The starting design, a 94-residue minibinder, lay with its fourth strand paired along the N-terminal strand of a HIT domain-containing protein from Lactobacillus rodentium, while its second helix rested against a target helix.

Target sequence: MLIIPKEHYQTWFDIPEETQVQLIQLMNKAKQFLDQQYSPRGYQVFSHVGKIAGQKISHTHFHLVPVY

Starting design: GEWRRIPVRLPGPSGRTAPVWVREDDDGASVYVSLPIKNSDFAIVPRFPRSEAARRASAAGLARIVAPFADLGDFDDDPPPDVDDYPVPDLAAQ

In silico complex, binder last:
């Protein structure tokens, strides 16, 4: 699952802190939802910052990946 | 792949129709579904394997995929931003 800001920010560190708080709240809500629907054993949570770290598109996005 | 808009009727008393944006990844291995949340700065984009997408790319199939996410709120009718095609495990439970 991806979580993506509608406005353009290149990386996590370009997102205003108030908007970062909204992402945290949404990710927690999305995790609770995935627990209920799919009951995964765990999660990976990450974002790629910079091309060397795997960022291919200059619009930041976040991964919430259930692991079974 | 290009984002395409598919209107999807959600289950519920109002029979609400949500605009669902769908895109295949560049390798054709998976399908992305974009759910831009109304009154939020964010969109949620669940990803499904192509094997699931072949059965679920119809309006009825997308309704089943999207219905559980309707509890997160209503959705905007905006095209989603571009994102990386990252090969991650899909949402489908065993």
């Amino acid at each position: 699952m991806l979580i993506i800001p509608k406005e353009h920010y290149q990386t996590w560190f370009d997102i205003p802190e108030e908007t970062q708080v909204q992402l945290i709240q949404l990710m927690n809500k999305a995790k609770q939802f995935l627990d209920q629907q799919y009951s995964p054993r765990g999660y990976q949570v990450f974002s790629h910052v910079g091309k060397i770290a795997g960022q291919k598109i200059s619009h930041t996005h976040f991964h919430l990946v259930p692991v079974y | 792949g290009e984002w395409r808009r598919i209107p999807v009727r959600l289950p519920g008393p109002s029979g609400r129709t949500a605009p669902v944006w769908v895109r295949e990844d560049d390798d054709g291995a998976s399908v992305y579904v974009s759910l831009p949340i109304k009154n939020s700065d964010f969109a949620i984009v669940p990803r499904f394997p192509r094997s699931e997408a072949a059965r679920r790319a119809s309006a009825a199939g997308l309704a089943r995929i999207v219905a559980p996410f309707a509890d997160l709120g209503d959705f905007d009718d905006d095209p989603p931003p571009d994102v990386d095609d990252y090969p991650v495990p899909d949402l489908a439970a065993q």

All structures and binding outcomes described here came from computational prediction, and none was measured.

The strand pairing ran through backbone hydrogen bonds from binder D41, A43 and V45 to target K6, I4 and L2, respectively. Binder F42 sat between the target's strand (I3, I4, P5) and helix (T19, Q22, L23, L26). Farther along that helix, binder L72 met target K29, and binder P68 and F69 covered target F33. Binder D76 formed a salt bridge with target K6. Each mutant was made from the parent sequence, meaning the best design up to that point, and compared with it.

L91A was predicted to impair binding. Neither leucine nor alanine kept a steady contact with the target from this position in the binder's C-terminal loop. Elsewhere, binder D41 gained packing on target T19 and binder D71 a salt bridge with target K29, so the contacts did not explain the decline.

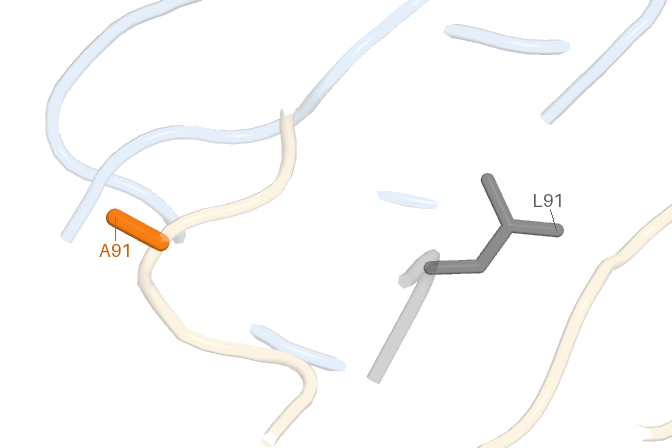
Binder L91A, with no target residue near enough to draw; close-ups show the old side chain in gray, the new one in orange and target residues in blue. Each close-up shows one of several predicted models, with close polar atoms joined by dashes; the description keeps to bonds found in a majority of the models.

With N39K, predicted binding was reduced. This loop residue, just ahead of the pairing strand, had no stable contact in either form. The binder moved, gaining a hydrogen bond from its S40 to target T19 but losing the contact between its F42 and target I4. Any effect of the added positive charge was presumably indirect.

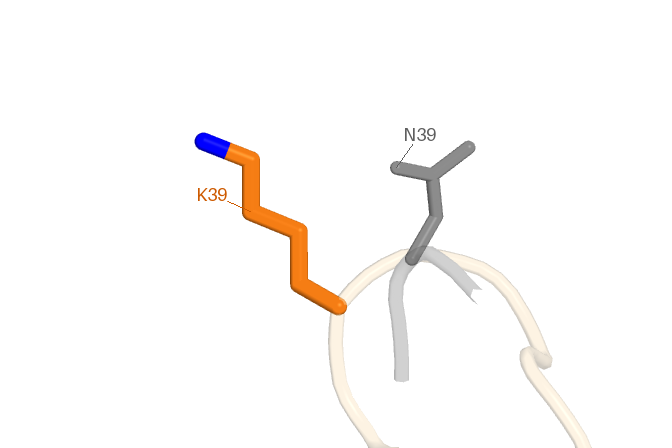
Binder N39K, with no target residue in drawing range.

D71F, in the second helix, was predicted to be damaging. The aspartate had made no lasting contact, whereas the phenylalanine packed against target K29, and in the shifted pose binder F69 reached target L26. A ring can lie along a lysine's hydrocarbon stem, but that may have been a poor exchange for an acid near the lysine's positive charge.

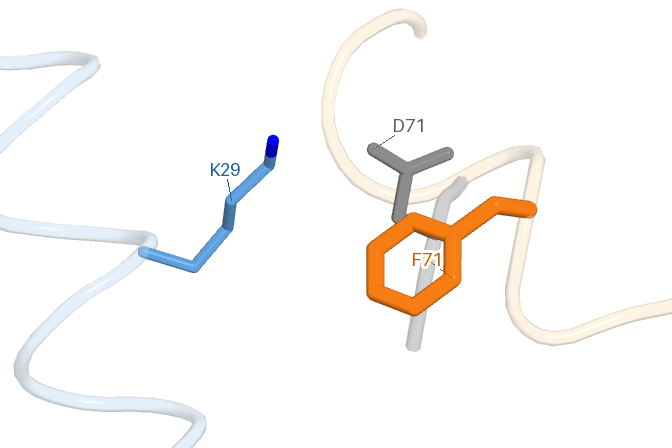
Binder D71F beside target K29.

I37S left predicted binding unchanged. The isoleucine, on the third strand, had packed on target L26 and made a backbone hydrogen bond to target K6, and serine kept neither. Binder D71 picked up a salt bridge with target K29. Either that compensated, or the isoleucine had contributed little.

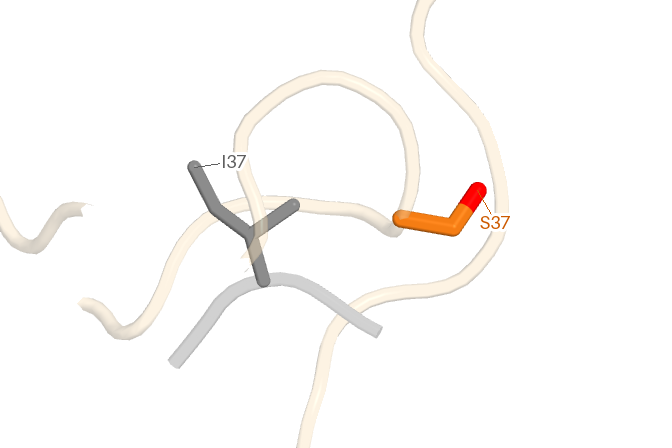
Binder I37S, with no target residue close enough to show.

I44L+L91N was predicted to be tolerated. On the pairing strand, leucine kept the isoleucine's contact with target M1 and added target I3, a conservative swap on a hydrophobic surface. The asparagine at 91 only grazed target F46. Its acceptance in this pair argued against a simple need for a hydrophobic residue there as the explanation for L91A.

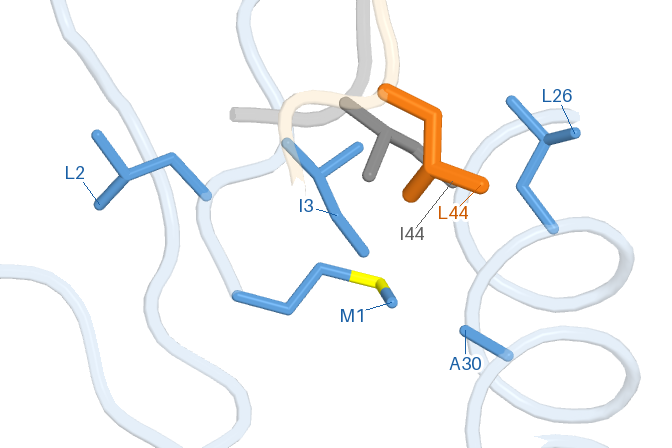
Binder I44L among target M1, L2, I3, L26 and A30.

Predicted binding was also unchanged by V83A. The valine, in the binder's long C-terminal loop, had rested on target I4, while the smaller alanine merely brushed target H59. That hydrophobic contact appeared dispensable.

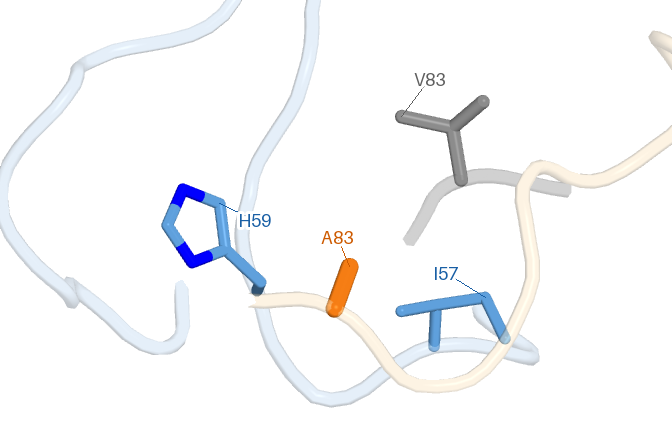
Binder V83A near target I57 and H59.

V45P was predicted to impair binding. Valine had paired its backbone with target L2 and packed on target I4. Proline leaned on target M1 and L2, but it has no amide hydrogen to donate, and the backbone bond disappeared. As the pose shifted, binder D41 also lost its backbone bond to target K6, and binder F42 left target T19 and Q22. Breaking the pairing at one end probably disturbed the whole strand.

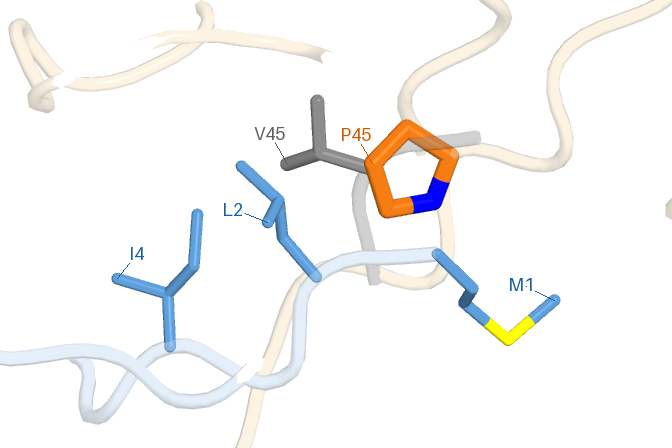
Binder V45P against target M1, L2 and I4.

A43G+F69I was predicted to be severely damaging, and the mutant could not be placed on the target with any confidence. In the parent sequence, A43 had made the central backbone bond to target I4, and F69 had packed on target F33. Glycine tends to destabilize strands, and isoleucine cannot reproduce a broad aromatic face, so either mutation, or both, could have been responsible.

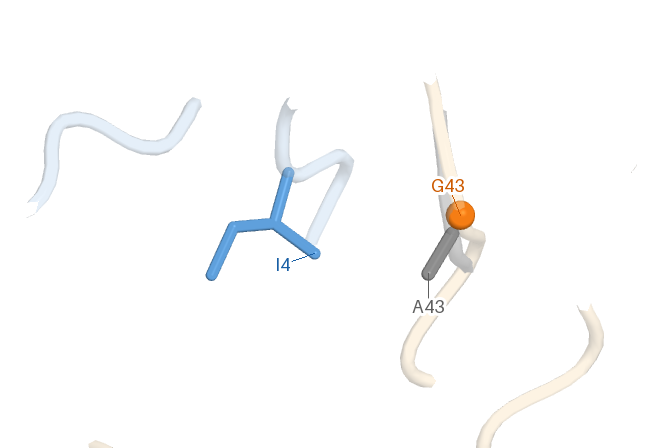
Binder A43G with target I4.

P46L+A93S produced no real change in predicted binding. On the pairing strand, leucine packed against target M1, which the proline had only skimmed. Near the binder's C-terminus, serine gave up the alanine's faint contact with target Y68. The separate effects of the two mutations could not be resolved from this mutant.

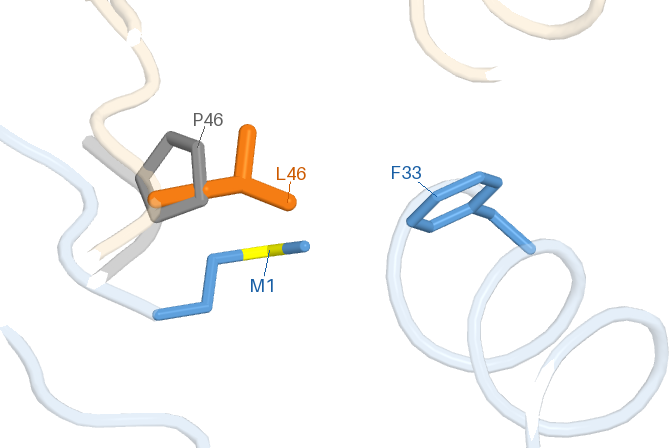
Binder P46L near target M1 and F33.

D41F was predicted to be tolerated. Phenylalanine preserved the backbone hydrogen bond to target K6 and added packing against that lysine. Binder I37 gained target Q22, while binder V45 lost target I4. Since so different a side chain was accepted, this position seemed to contribute mainly through its main chain.

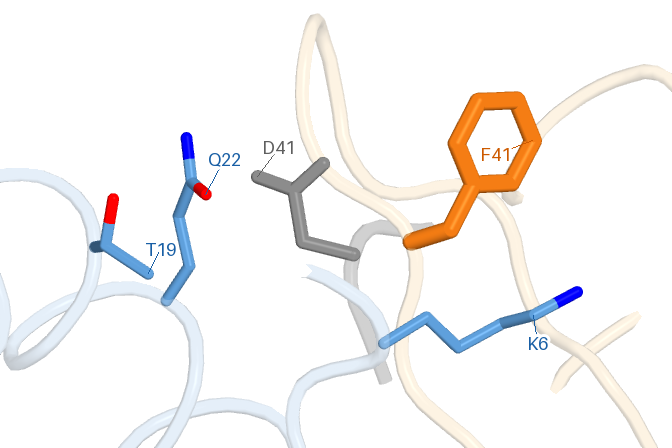
Binder D41F with target K6, T19 and Q22.

With I37Y, predicted binding stayed about the same. Tyrosine spread across target Q22, Q25 and L26 but lacked the isoleucine's backbone bond to target K6. The binder shifted so that its K38 and N39 hydrogen-bonded to target Q25 and E18, respectively, while its F42 and V45 came off target I4. Gains on the helix may have been offset by losses on the strand. Like serine, tyrosine suggested a permissive position.

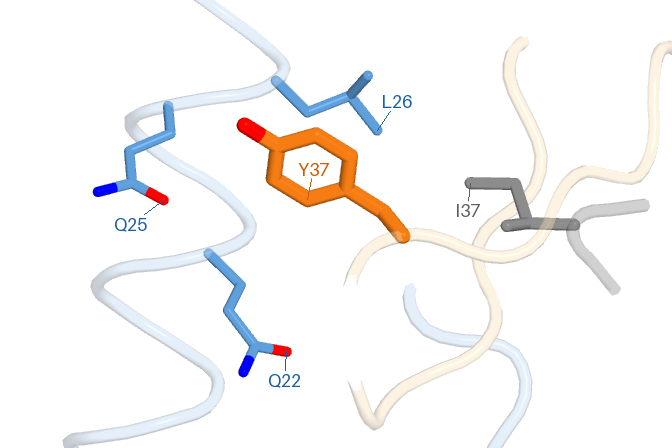
Binder I37Y over target Q22, Q25 and L26.

P36G+D84E was predicted to improve binding and became the parent sequence. Position 36, on the third strand, had no steady target contact before or after, and the glutamate at loop position 84 dropped the aspartate's marginal contact with target I57. The binder settled differently, with its I37 on target Q22, its S40 hydrogen-bonded to target T19 and its D41 against target K6, although its F42 and V45 lost target I4. Replacing a rigid proline with glycine might have allowed this adjustment, but neither mutation was tested alone. Similar contacts had appeared with N39K, so they were not a sufficient explanation.

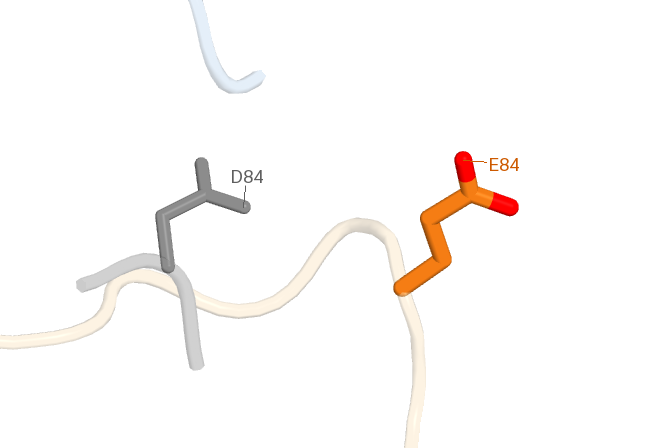
Binder D84E, with no target residue near enough to appear.

On this new parent sequence, R56L+P87D was predicted to be tolerated. The arginine, in the first helix, had hydrogen-bonded to target Q37 and Y38, whereas leucine scarcely reached Y38. The loop proline had packed on target I4, I57, H59 and H61, whereas aspartate only grazed target H63. Binder P89 also lost target L2. That so much could go without a clear cost suggested these outlying contacts were secondary.

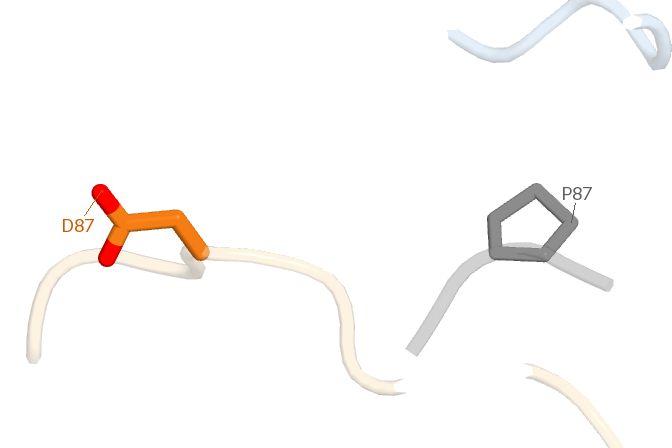
Binder P87D, with no target residue within drawing distance.

Predicted binding was sharply reduced by F42P+A93K. The phenylalanine had filled the space among target P5, T19, Q22, L23 and L26, and proline retained only L26. The lysine at 93 made just a glancing contact with target Y68. The pose moved, and the hydrogen bond from binder S40 to target T19 was lost. Removing the ring and putting proline in the pairing strand seemed the likelier cause, though the lysine's share was not isolated.

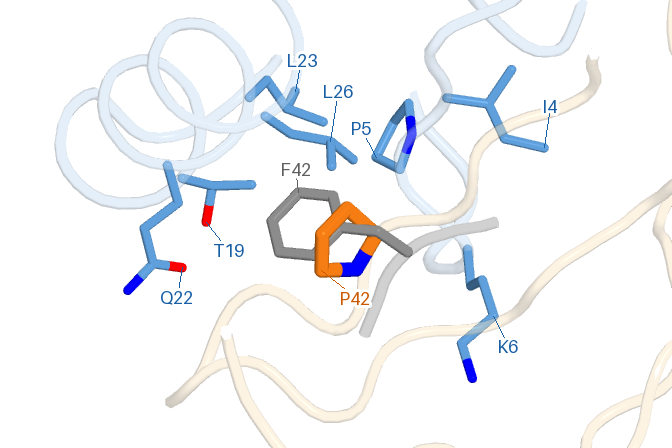
Binder F42P amid target I4, P5, K6, T19, Q22, L23 and L26.

P46L, this time alone, was predicted to be advantageous, and it was carried forward with P36G+D84E. Proline had packed on target M1 only, while leucine reached both M1 and F33, plausibly linking the hydrophobic surfaces of the target's strand and helix. The binder's loop also rearranged, with its Y86 gaining target L2 and I57 as its P87 left target I4, I57 and H61. The earlier neutral result with P46L could have reflected either the accompanying A93S or the different parent sequence.

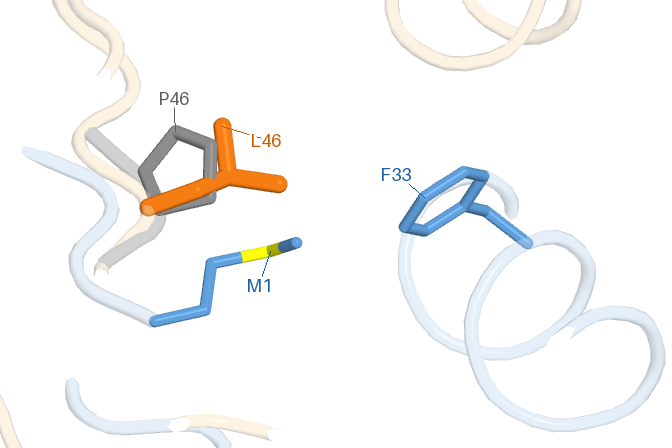
Binder P46L with target M1 and F33.

Y32Q+P68E was predicted to impair binding. On the third strand, glutamine lost the tyrosine's slight contact with target K6. In the second helix, the proline had packed on target K29, while glutamate made a backbone hydrogen bond to it and packed on target F33. Binder F42 and I44 gained contacts on the target strand, but binder S34, I37 and S40 lost their hold on target K6, Q22 and T19, respectively. Those losses, or an acid beside an aromatic surface, may have mattered, and neither mutation could be singled out.

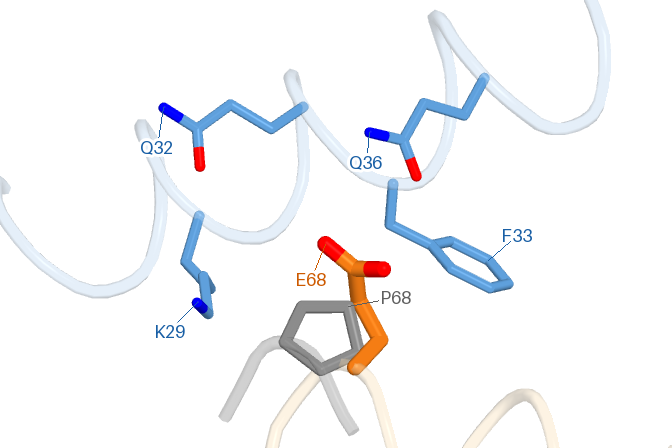
Binder P68E near target K29, Q32, F33 and Q36.

V45I+I65V left predicted binding unchanged. Isoleucine at 45 kept the backbone bond to target L2 and added packing on target I4, while valine at 65, in the second helix, stayed on target F33. Both swaps kept a branched hydrophobic side chain, and unlike proline, isoleucine preserved the amide needed for strand pairing.

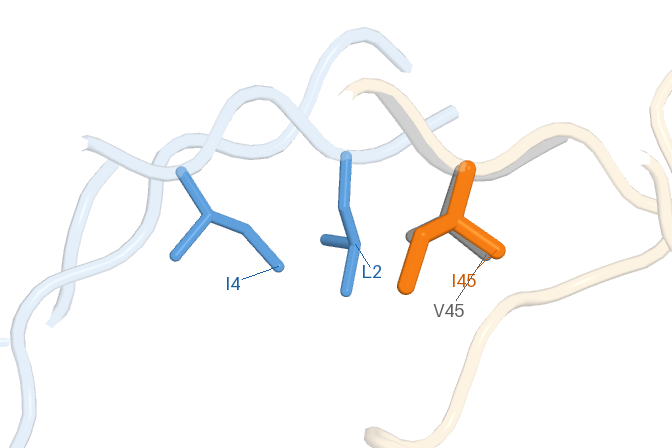
Binder V45I beside target L2 and I4.

With F42E, predicted binding was greatly reduced. Glutamate still touched target Q22, L23 and L26, and even hydrogen-bonded to the backbone of L23, but it lost target P5 and T19. Binder S34, I37 and S40 lost contacts too, and binder D41 ended up near the like-charged target E7. Burying a carboxylate in a largely hydrophobic pocket was probably costly. This single mutation supported what the proline mutant had suggested, that the site favored a large nonpolar side chain.

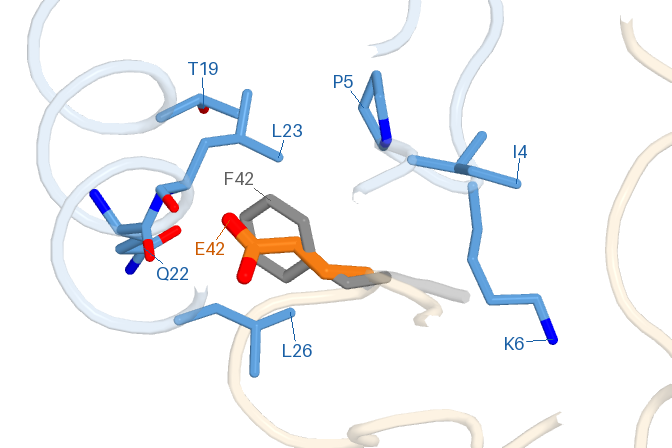
Binder F42E surrounded by target I4, P5, K6, T19, Q22, L23 and L26.

D85P was predicted to be tolerated. The aspartate had only brushed target I57, and proline made no steady contact, so this loop position apparently had little at stake.

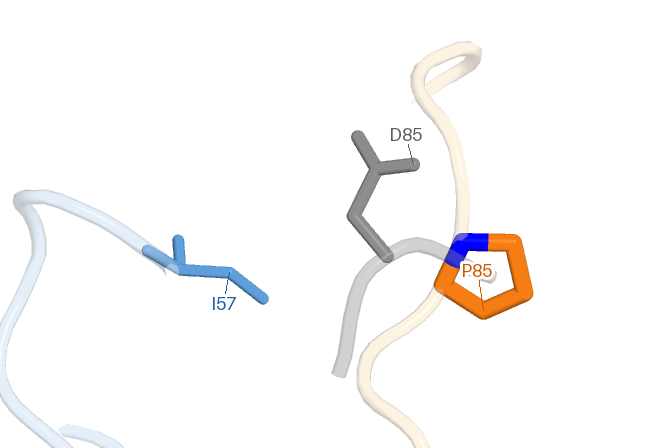
Binder D85P near target I57.

The best design overall was the starting design plus P36G+D84E+P46L. Its predicted binding was greatly improved over the start, and its interface was modelled with confidence.

Final design: GEWRRIPVRLPGPSGRTAPVWVREDDDGASVYVSLGIKNSDFAIVLRFPRSEAARRASAAGLARIVAPFADLGDFDDDPPPDVEDYPVPDLAAQ

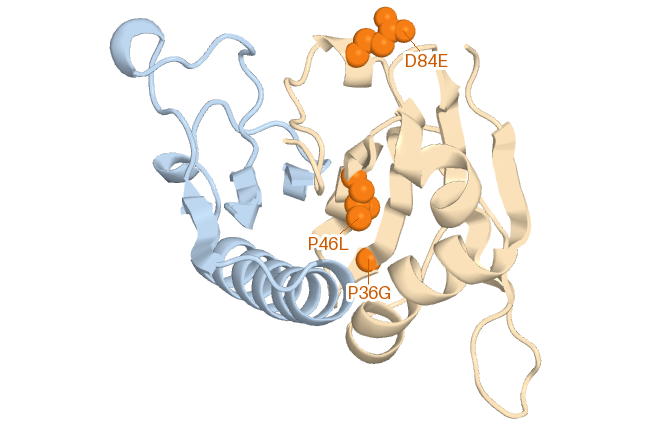
The final complex, with the target in pale blue, the binder in pale orange and side chains that differ from the start as orange spheres.

Taken together, the predictions favored a binder strand paired with target L2, I4 and K6 through binder positions 45, 43 and 41. Very different side chains worked at 41, and branched hydrophobic ones suited 44 and 45. The clearest side-chain preference was for a large nonpolar residue, here F42, in the pocket formed by target P5, T19, Q22, L23 and L26. With P36G+D84E in place, leucine at 46 was favored for spanning target M1 and F33.

Around that core, the final model covered the target helix from Q25 to F33 with nonpolar binder residues I65, P68, F69 and L72, and met target K6 with the acids D76 and D78. Binder Y86, V88 and L91 folded against the target's strands and nearby residues. Not all of these were tested individually, and binder positions 37, 56, 83, 85 and 87 accepted substitutions with little predicted effect.

The predictions argued against proline at 45, glutamate at 42, and the pairs F42P+A93K, A43G+F69I and Y32Q+P68E. They also disfavored N39K, D71F and L91A, for less clear reasons. Above all, they favored intact strand pairing and a filled hydrophobic pocket over extra contacts at the edges.